User: My target is an anti-sigma factor antagonist from Campylobacterota: MSISTTDLKKSKKITLLVQKFDVSNMQEIKQKINKEIKSKNSDIVIDLSFVSFLDSSGLSVLIATFKQLNAKKKKLQLCGLQEQPLELLKITQLHKIFTVINDCNSVQ

The starting binder is this nanobody: QVQLVESGGGPVEAGGSLRLSCAASGRTSNINLAAWFRQAPGKEREFLSVLRWTNGVTSIADSVKGRFTMSRDPAKITVYLQMNGLKPEDTAVYYCAALDRRYSGSDLTGLDYQDWGQGTQVTVSS

Folding the sequences together gives this model.
Amino acid sequence: MSISTTDLKKSKKITLLVQKFDVSNMQEIKQKINKEIKSKNSDIVIDLSFVSFLDSSGLSVLIATFKQLNAKKKKLQLCGLQEQPLELLKITQLHKIFTVINDCNSVQ
Amino acid sequence: QVQLVESGGGPVEAGGSLRLSCAASGRTSNINLAAWFRQAPGKEREFLSVLRWTNGVTSIADSVKGRFTMSRDPAKITVYLQMNGLKPEDTAVYYCAALDRRYSGSDLTGLDYQDWGQGTQVTVSS
């Protein structure tokens, strides 16, 4: 199981249980995220606390998730970003698009 | 290389509680993740929980969510598994595992952890 889910008060938190989010697992994780989005009409928090490496493939899944939720007028938040994933967002300017939260425990 | 030693297992009645400990020694400064697994007789090793060492963030497997919690004591270089509401199906050997930040295992619920303890037996009687 590459993800774990937690129902929060206003949202659903999806925790990625991988150290790397990249081309090797992006399709599996994308499918599992899509299943969770279809099963509930809620805002989504993706918890990246265990992810130490993110590449363009993993990033494409986050972008697709953002667009899919936007079409349903739902929000995507990212939390728990480590150094390399946060730097990738800054270099690509996606930190301006994604709502990034430092503390995953502060999300409702 | 990190040495891991589990303790705190033993017999317990159904509904009871146990707290397992896993003490780490050796090259502990490189630990990134610690995890608990269990293996019941005739079954494959099952993921229970993972903890990120530097800040204590955890994730708990759905099968034991609400009953088991994982924590750490960085001063003792030890992780814990608190097990409540124990059931006969929780009978297993419980293993602690650790992963160095340099290792590339991609699925944290899998068995690609670098270092493993010897295991501690938990036996839950009905």

Where is the site?

Advisor: It spans target strand residues S4, T5, T6 and T15, and loop residues including M1, L17 through K20, S49, F50 and Q82. Numbering runs sequentially along each chain, without an antibody scheme. All structures and binding outcomes here are computed predictions, not measurements.

User: What does L33P+D107N+L108F do to the nanobody?

Advisor: Predicted binding is greatly reduced. In the parent sequence, CDR1's L33 rests against target Q19 and F50, while CDR3's L108 contacts both, plus L17 and V18. The candidate has no reliable pose, so the responsible swap is unclear.

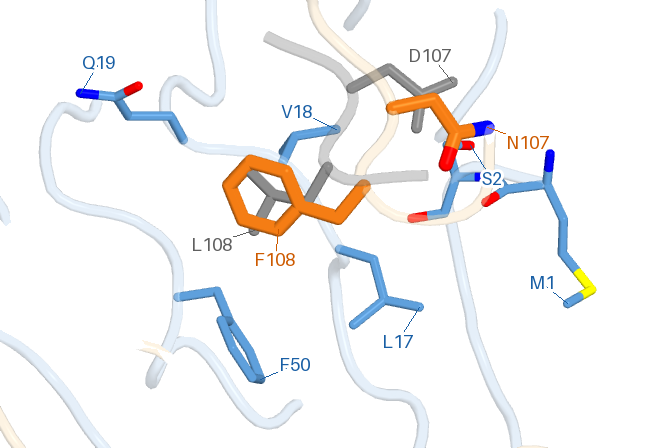
L108F and D107N, with old side chains gray, new ones orange, and target residues including L17 and F50 blue. In every panel, a dashed line is a polar contact in that particular model; the text goes by what most predictions agree on, which may be fewer bonds.

User: How about V57L+L108Y?

Advisor: It is far less likely to bind, by the model. CDR2's V57 normally lies against target S49 and F50. Both swaps add bulk near F50, so crowding is plausible, but no dependable pose shows it.

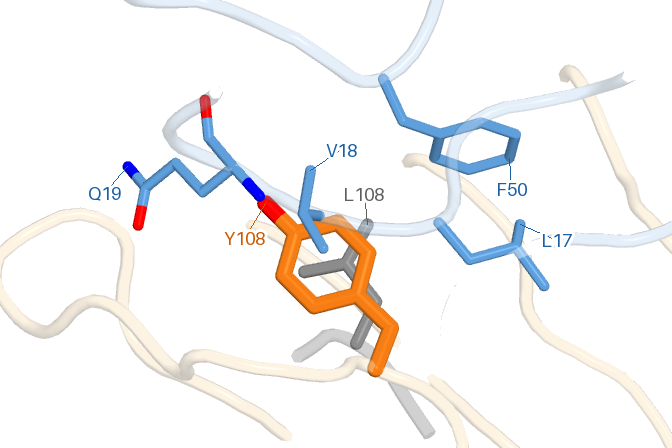
L108Y beside target L17, V18, Q19 and F50.

User: And L108P alone?

Advisor: It is predicted to impair binding. Proline still touches target L17, V18 and Q19, but loses leucine's F50 contact and backbone hydrogen bond with L17. Proline has no backbone NH to donate, and new contacts elsewhere apparently don't compensate.

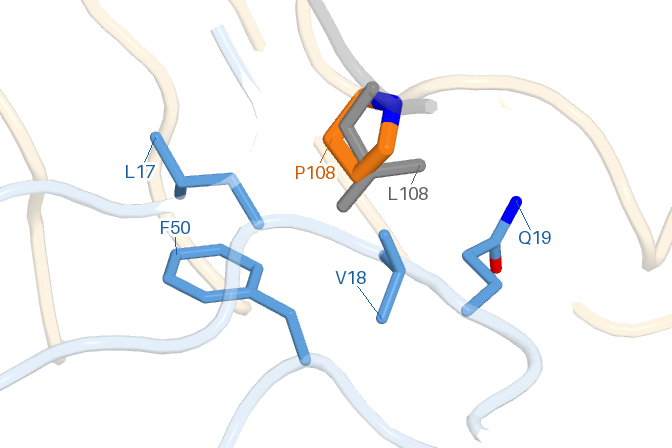
L108P with target L17 through Q19 and F50.

User: What about V50A+D107E?

Advisor: The predicted effect is strongly negative, with no trustworthy pose. Shrinking CDR2's V50 may remove hydrophobic cover from target F50. CDR3's D107 only grazes the target, though its swap could contribute.

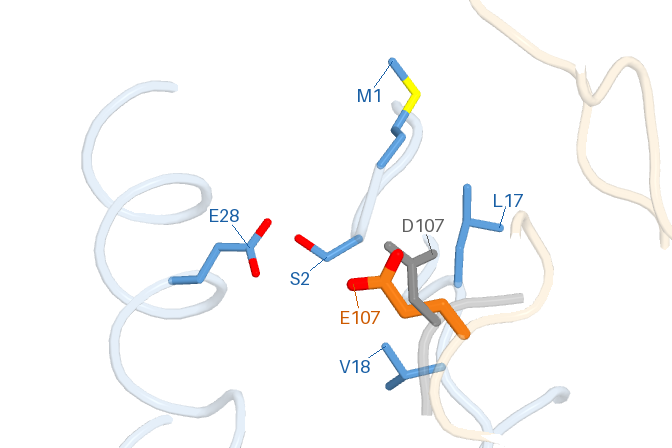
D107E near target M1, S2, L17 and V18.

User: And V50M+D107V+L108V?

Advisor: This is expected to be a much weaker binder. Binder V50 and L108 both meet target F50, and the replacements, though hydrophobic, may have unsuitable shapes. Their placement is uncertain.

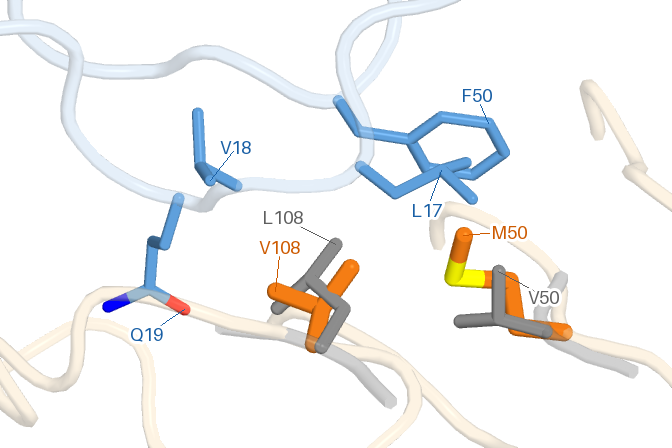
L108V and V50M around target L17 and F50.

User: What does L99R do?

Advisor: It is predicted to improve binding. Leucine at this CDR3 position only brushes target Q19, whereas the longer, polar arginine hydrogen-bonds to it. Binder N32 and Y103 lose their bonds to Q19, but framework I60 gains one to target S4, and D62 bonds to S4 and T5. This becomes the parent sequence.

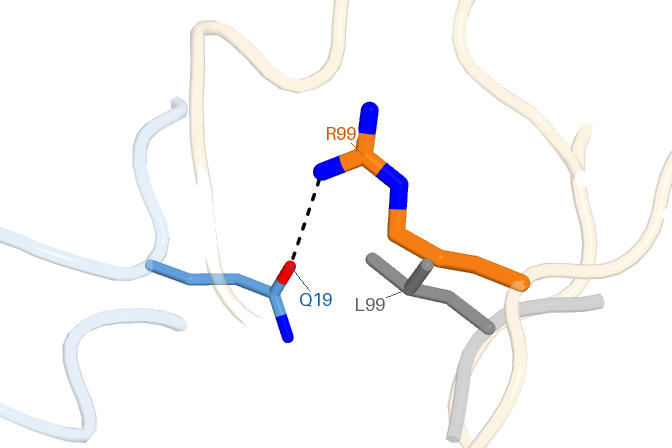
L99R beside target Q19.

User: How does R52T+S59Q+D107L fare?

Advisor: Predicted binding is sharply reduced, leaving no credible pose. CDR2's R52 and S59 ordinarily contact target F50, and R52 hydrogen-bonds to target Q82. Threonine may be too short to substitute, although that swap isn't isolated.

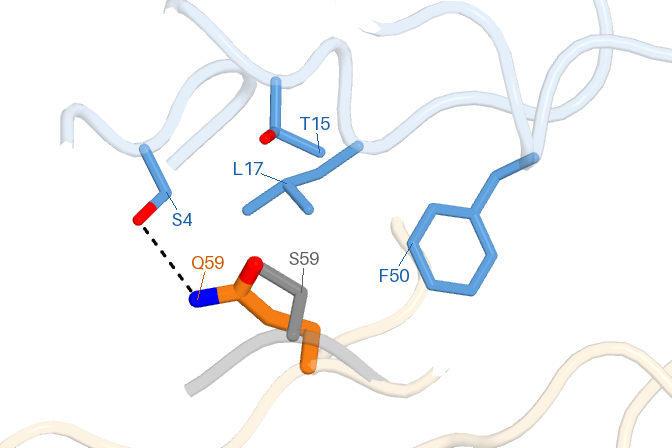
S59Q among target S4, T15, L17 and F50.

User: And L51D+R52I+Y103F?

Advisor: By the model, it is much less likely to bind. Isoleucine cannot make arginine's side-chain hydrogen bonds, and L51D puts charge into a hydrophobic CDR2 position with little target contact. Without a reliable pose, both explanations remain guesses.

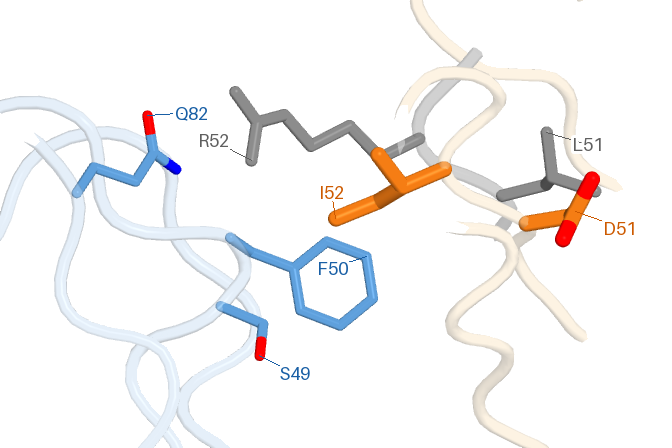
R52I and L51D near target S49, F50 and Q82.

User: What happens with R99Y+L108S+T109I?

Advisor: It is predicted to impair binding severely. In the parent sequence, R99 bonds to target Q19, and T109 to the target M1 backbone. These CDR3 swaps may cost both bonds and L108's hydrophobic packing, but the new contacts are unresolved.

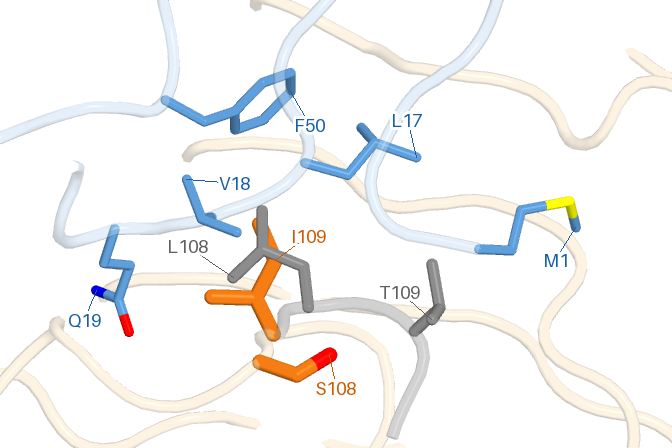
L108S and T109I, laid onto the parent sequence's pose, near target M1, L17 and F50.

User: What about Y103R?

Advisor: Predicted binding is reduced. Either residue at this CDR3 position only skims target Q19. Binder D62 loses its bond to the target T5 backbone, but the local contacts offer no explanation.

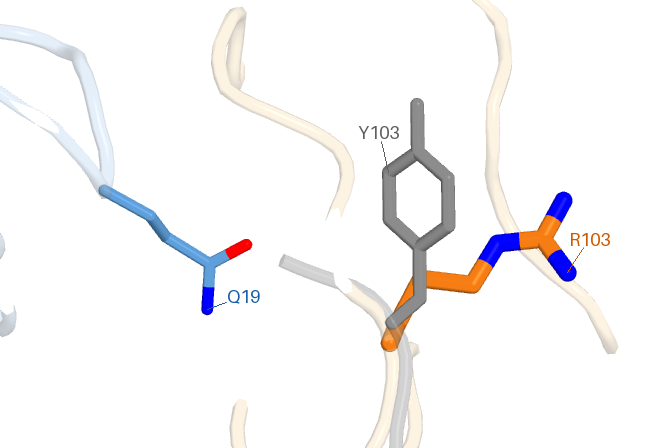
Y103R near target Q19.

User: And Y103R+S104T?

Advisor: The predicted effect is negative. CDR3's T104 settles against target K20, which serine only grazes, while binder R103 stays marginal. The added packing apparently cannot offset Y103R.

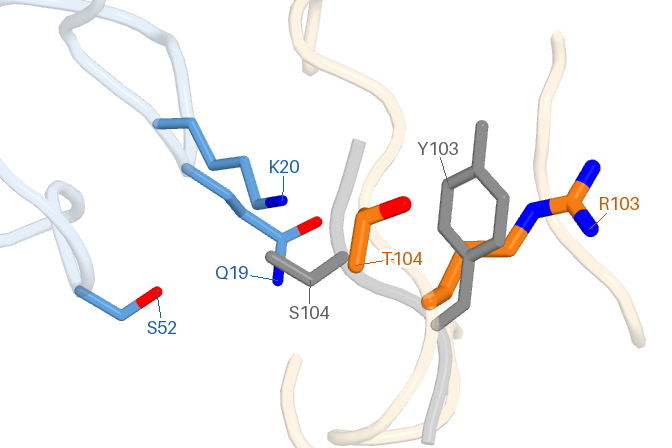
S104T and Y103R beside target Q19, K20 and S52.

User: How about R99S+L108F?

Advisor: It is expected to be a far weaker binder, with no settled pose. Serine probably cannot reach target Q19 as arginine does, and phenylalanine may overfill leucine's space.

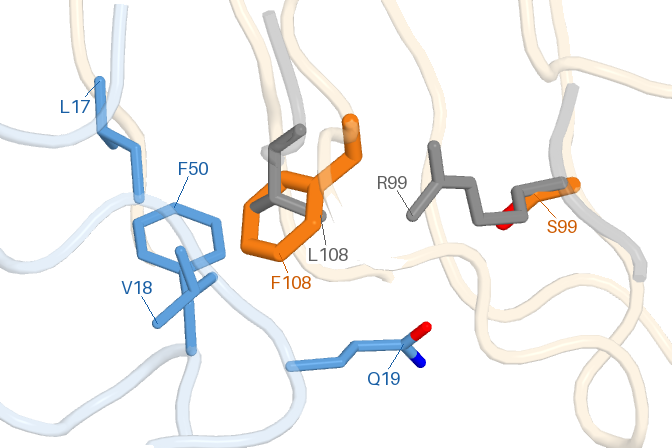
L108F and R99S with target L17, Q19 and F50.

User: What does S104T do alone?

Advisor: Predicted binding is essentially unchanged. A glancing contact becomes a hydrogen bond from the binder's backbone to target K20, without evident benefit, so the swap isn't kept.

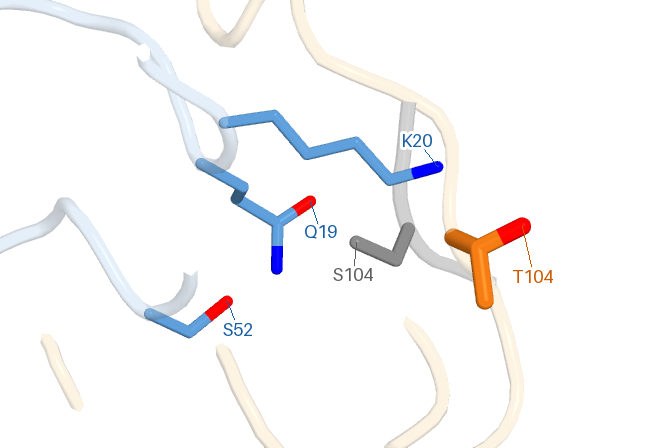
S104T near target Q19, K20 and S52.

User: And N32D+D107L?

Advisor: The predicted effect is strongly negative, and the pose is uncertain. CDR1's N32 and CDR3's D107 hardly meet the target in the parent sequence, so contacts don't explain this. Redistributing negative charge might disturb the loops.

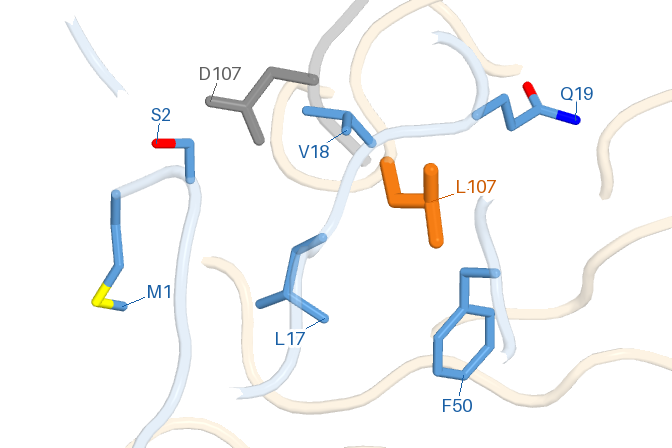
D107L, laid onto the parent sequence's pose, near target M1, L17 and V18.

User: What about T58S+S104T+D112N?

Advisor: It is more likely to bind, by the model. Binder T104's backbone bonds to target K20, and nearby S106 gains K20 packing and a bond to the target Q19 backbone. Binder V57 loses its contact with target F50. CDR2 position 58 still only brushes F50, and CDR3 position 112 has no stable contact either way. Since S104T alone is neutral, the other swaps or the combination probably matter. All three join the parent sequence.

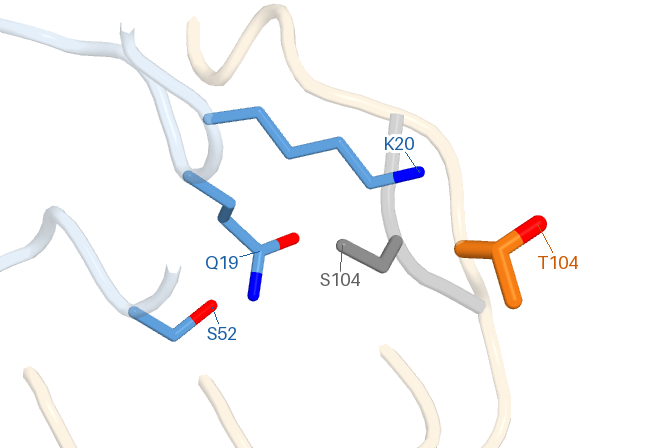
S104T with target Q19, K20 and S52.

User: How does N32G+R99L+T109P fare?

Advisor: Predicted binding is greatly reduced. Binder position 99 loses its bond to target Q19, and position 32 its faint contact. Binder P109 still touches target L17 but loses threonine's bond to M1. Binder T104 and S106 also lose bonds to target K20 and Q19, while G105 gains bonds to Q19, suggesting a less favorable CDR3 arrangement.

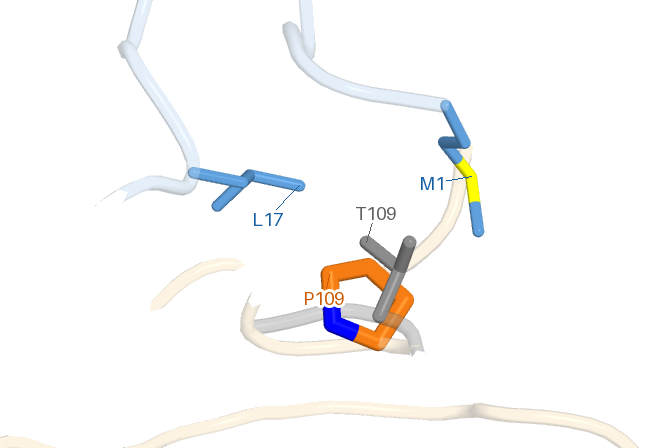
T109P beside target M1 and L17.

User: And Y103R+L111G?

Advisor: It is expected to be a weaker binder. Neither position engages the target much, before or after. Yet binder T104 and S106 lose contacts with target K20 and Q19, despite gains at target N25 and F50. Glycine may loosen CDR3, though Y103R is already unfavorable alone.

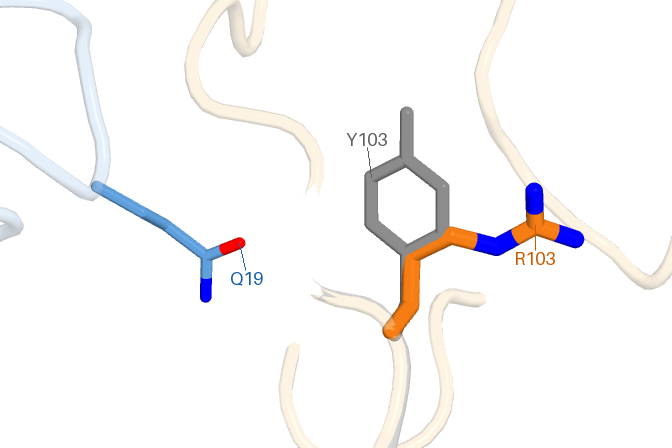
Y103R alongside target Q19.

User: What does A34M+T54D do?

Advisor: Predicted binding is improved. Neither CDR1 position 34 nor CDR2 position 54 holds a steady target contact, before or after. Binder R52 shifts its hydrogen bond from target Q82 to the S49 backbone, so the benefit may come indirectly through loop positioning. Both swaps enter the parent sequence.

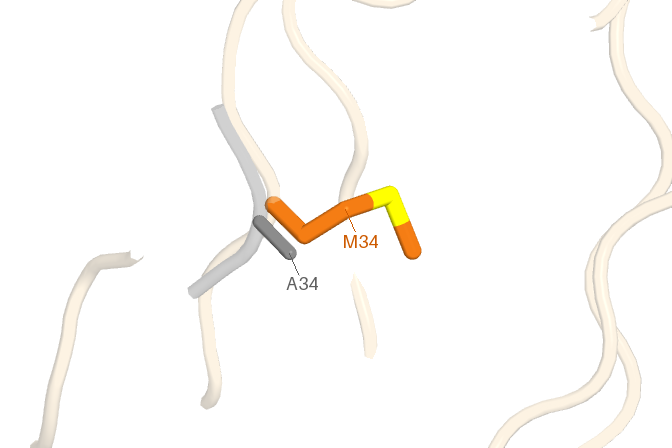
A34M, with no target residue close enough to draw.

User: How about R52I+S58P+L108F?

Advisor: It is far less likely to bind, by the model, and no convincing pose emerges. The swaps replace two binder residues that contact target F50, and proline may distort CDR2. Their effects can't be separated.

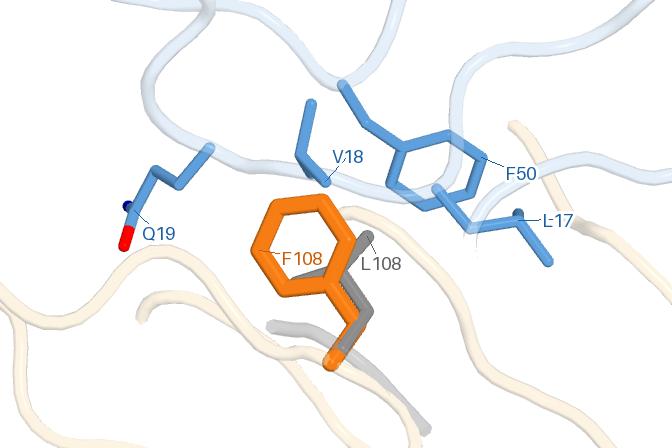
L108F among target L17, V18, Q19 and F50.

User: Which design is best overall?

Advisor: The one carrying A34M+T54D+T58S+L99R+S104T+D112N, which has a confidently modelled interface and is expected to be a much stronger binder than the start: QVQLVESGGGPVEAGGSLRLSCAASGRTSNINLMAWFRQAPGKEREFLSVLRWDNGVSSIADSVKGRFTMSRDPAKITVYLQMNGLKPEDTAVYYCAARDRRYTGSDLTGLNYQDWGQGTQVTVSS

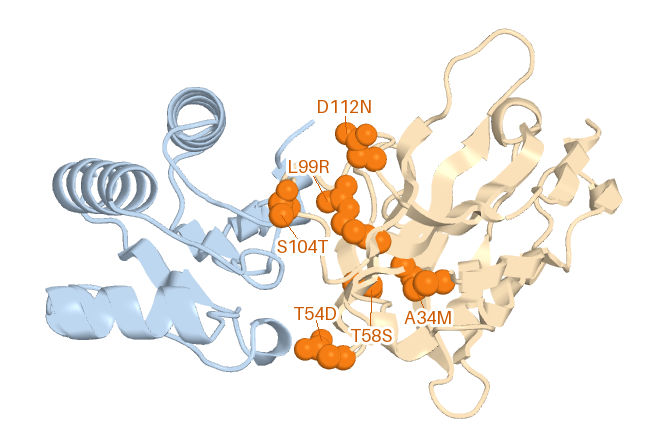
The whole final complex, with the target pale blue, the binder pale orange and changed side chains as orange spheres.

User: What does this target want from a binder?

Advisor: The predictions favor a hydrophobic center surrounded by hydrogen bonds. Binder L33, V50, R52, S59 and L108 gather around target F50, with L108 also pairing its backbone with target L17. Leucine looks best suited there: every candidate replacing it fares worse, although only proline is tested alone.

Around that center, the predictions favor a long hydrogen-bond donor at binder position 99 for target Q19, and keeping R52 for target S49 and Q82. Small polar residues at binder positions 104, 106 and 109 meet target K20, Q19 and M1, often through backbone atoms. The framework participates too, with I60's backbone and the charged D62 and K65 bonding along target S4 to T6.

They disfavor arginine at binder position 103 and proline at 108. Combinations replacing binder V50, R52, R99 or D107 also fare poorly, though individual blame is uncertain. Changes outside the direct contacts can accompany either gains or losses, so they are best judged by what happens to the whole interface.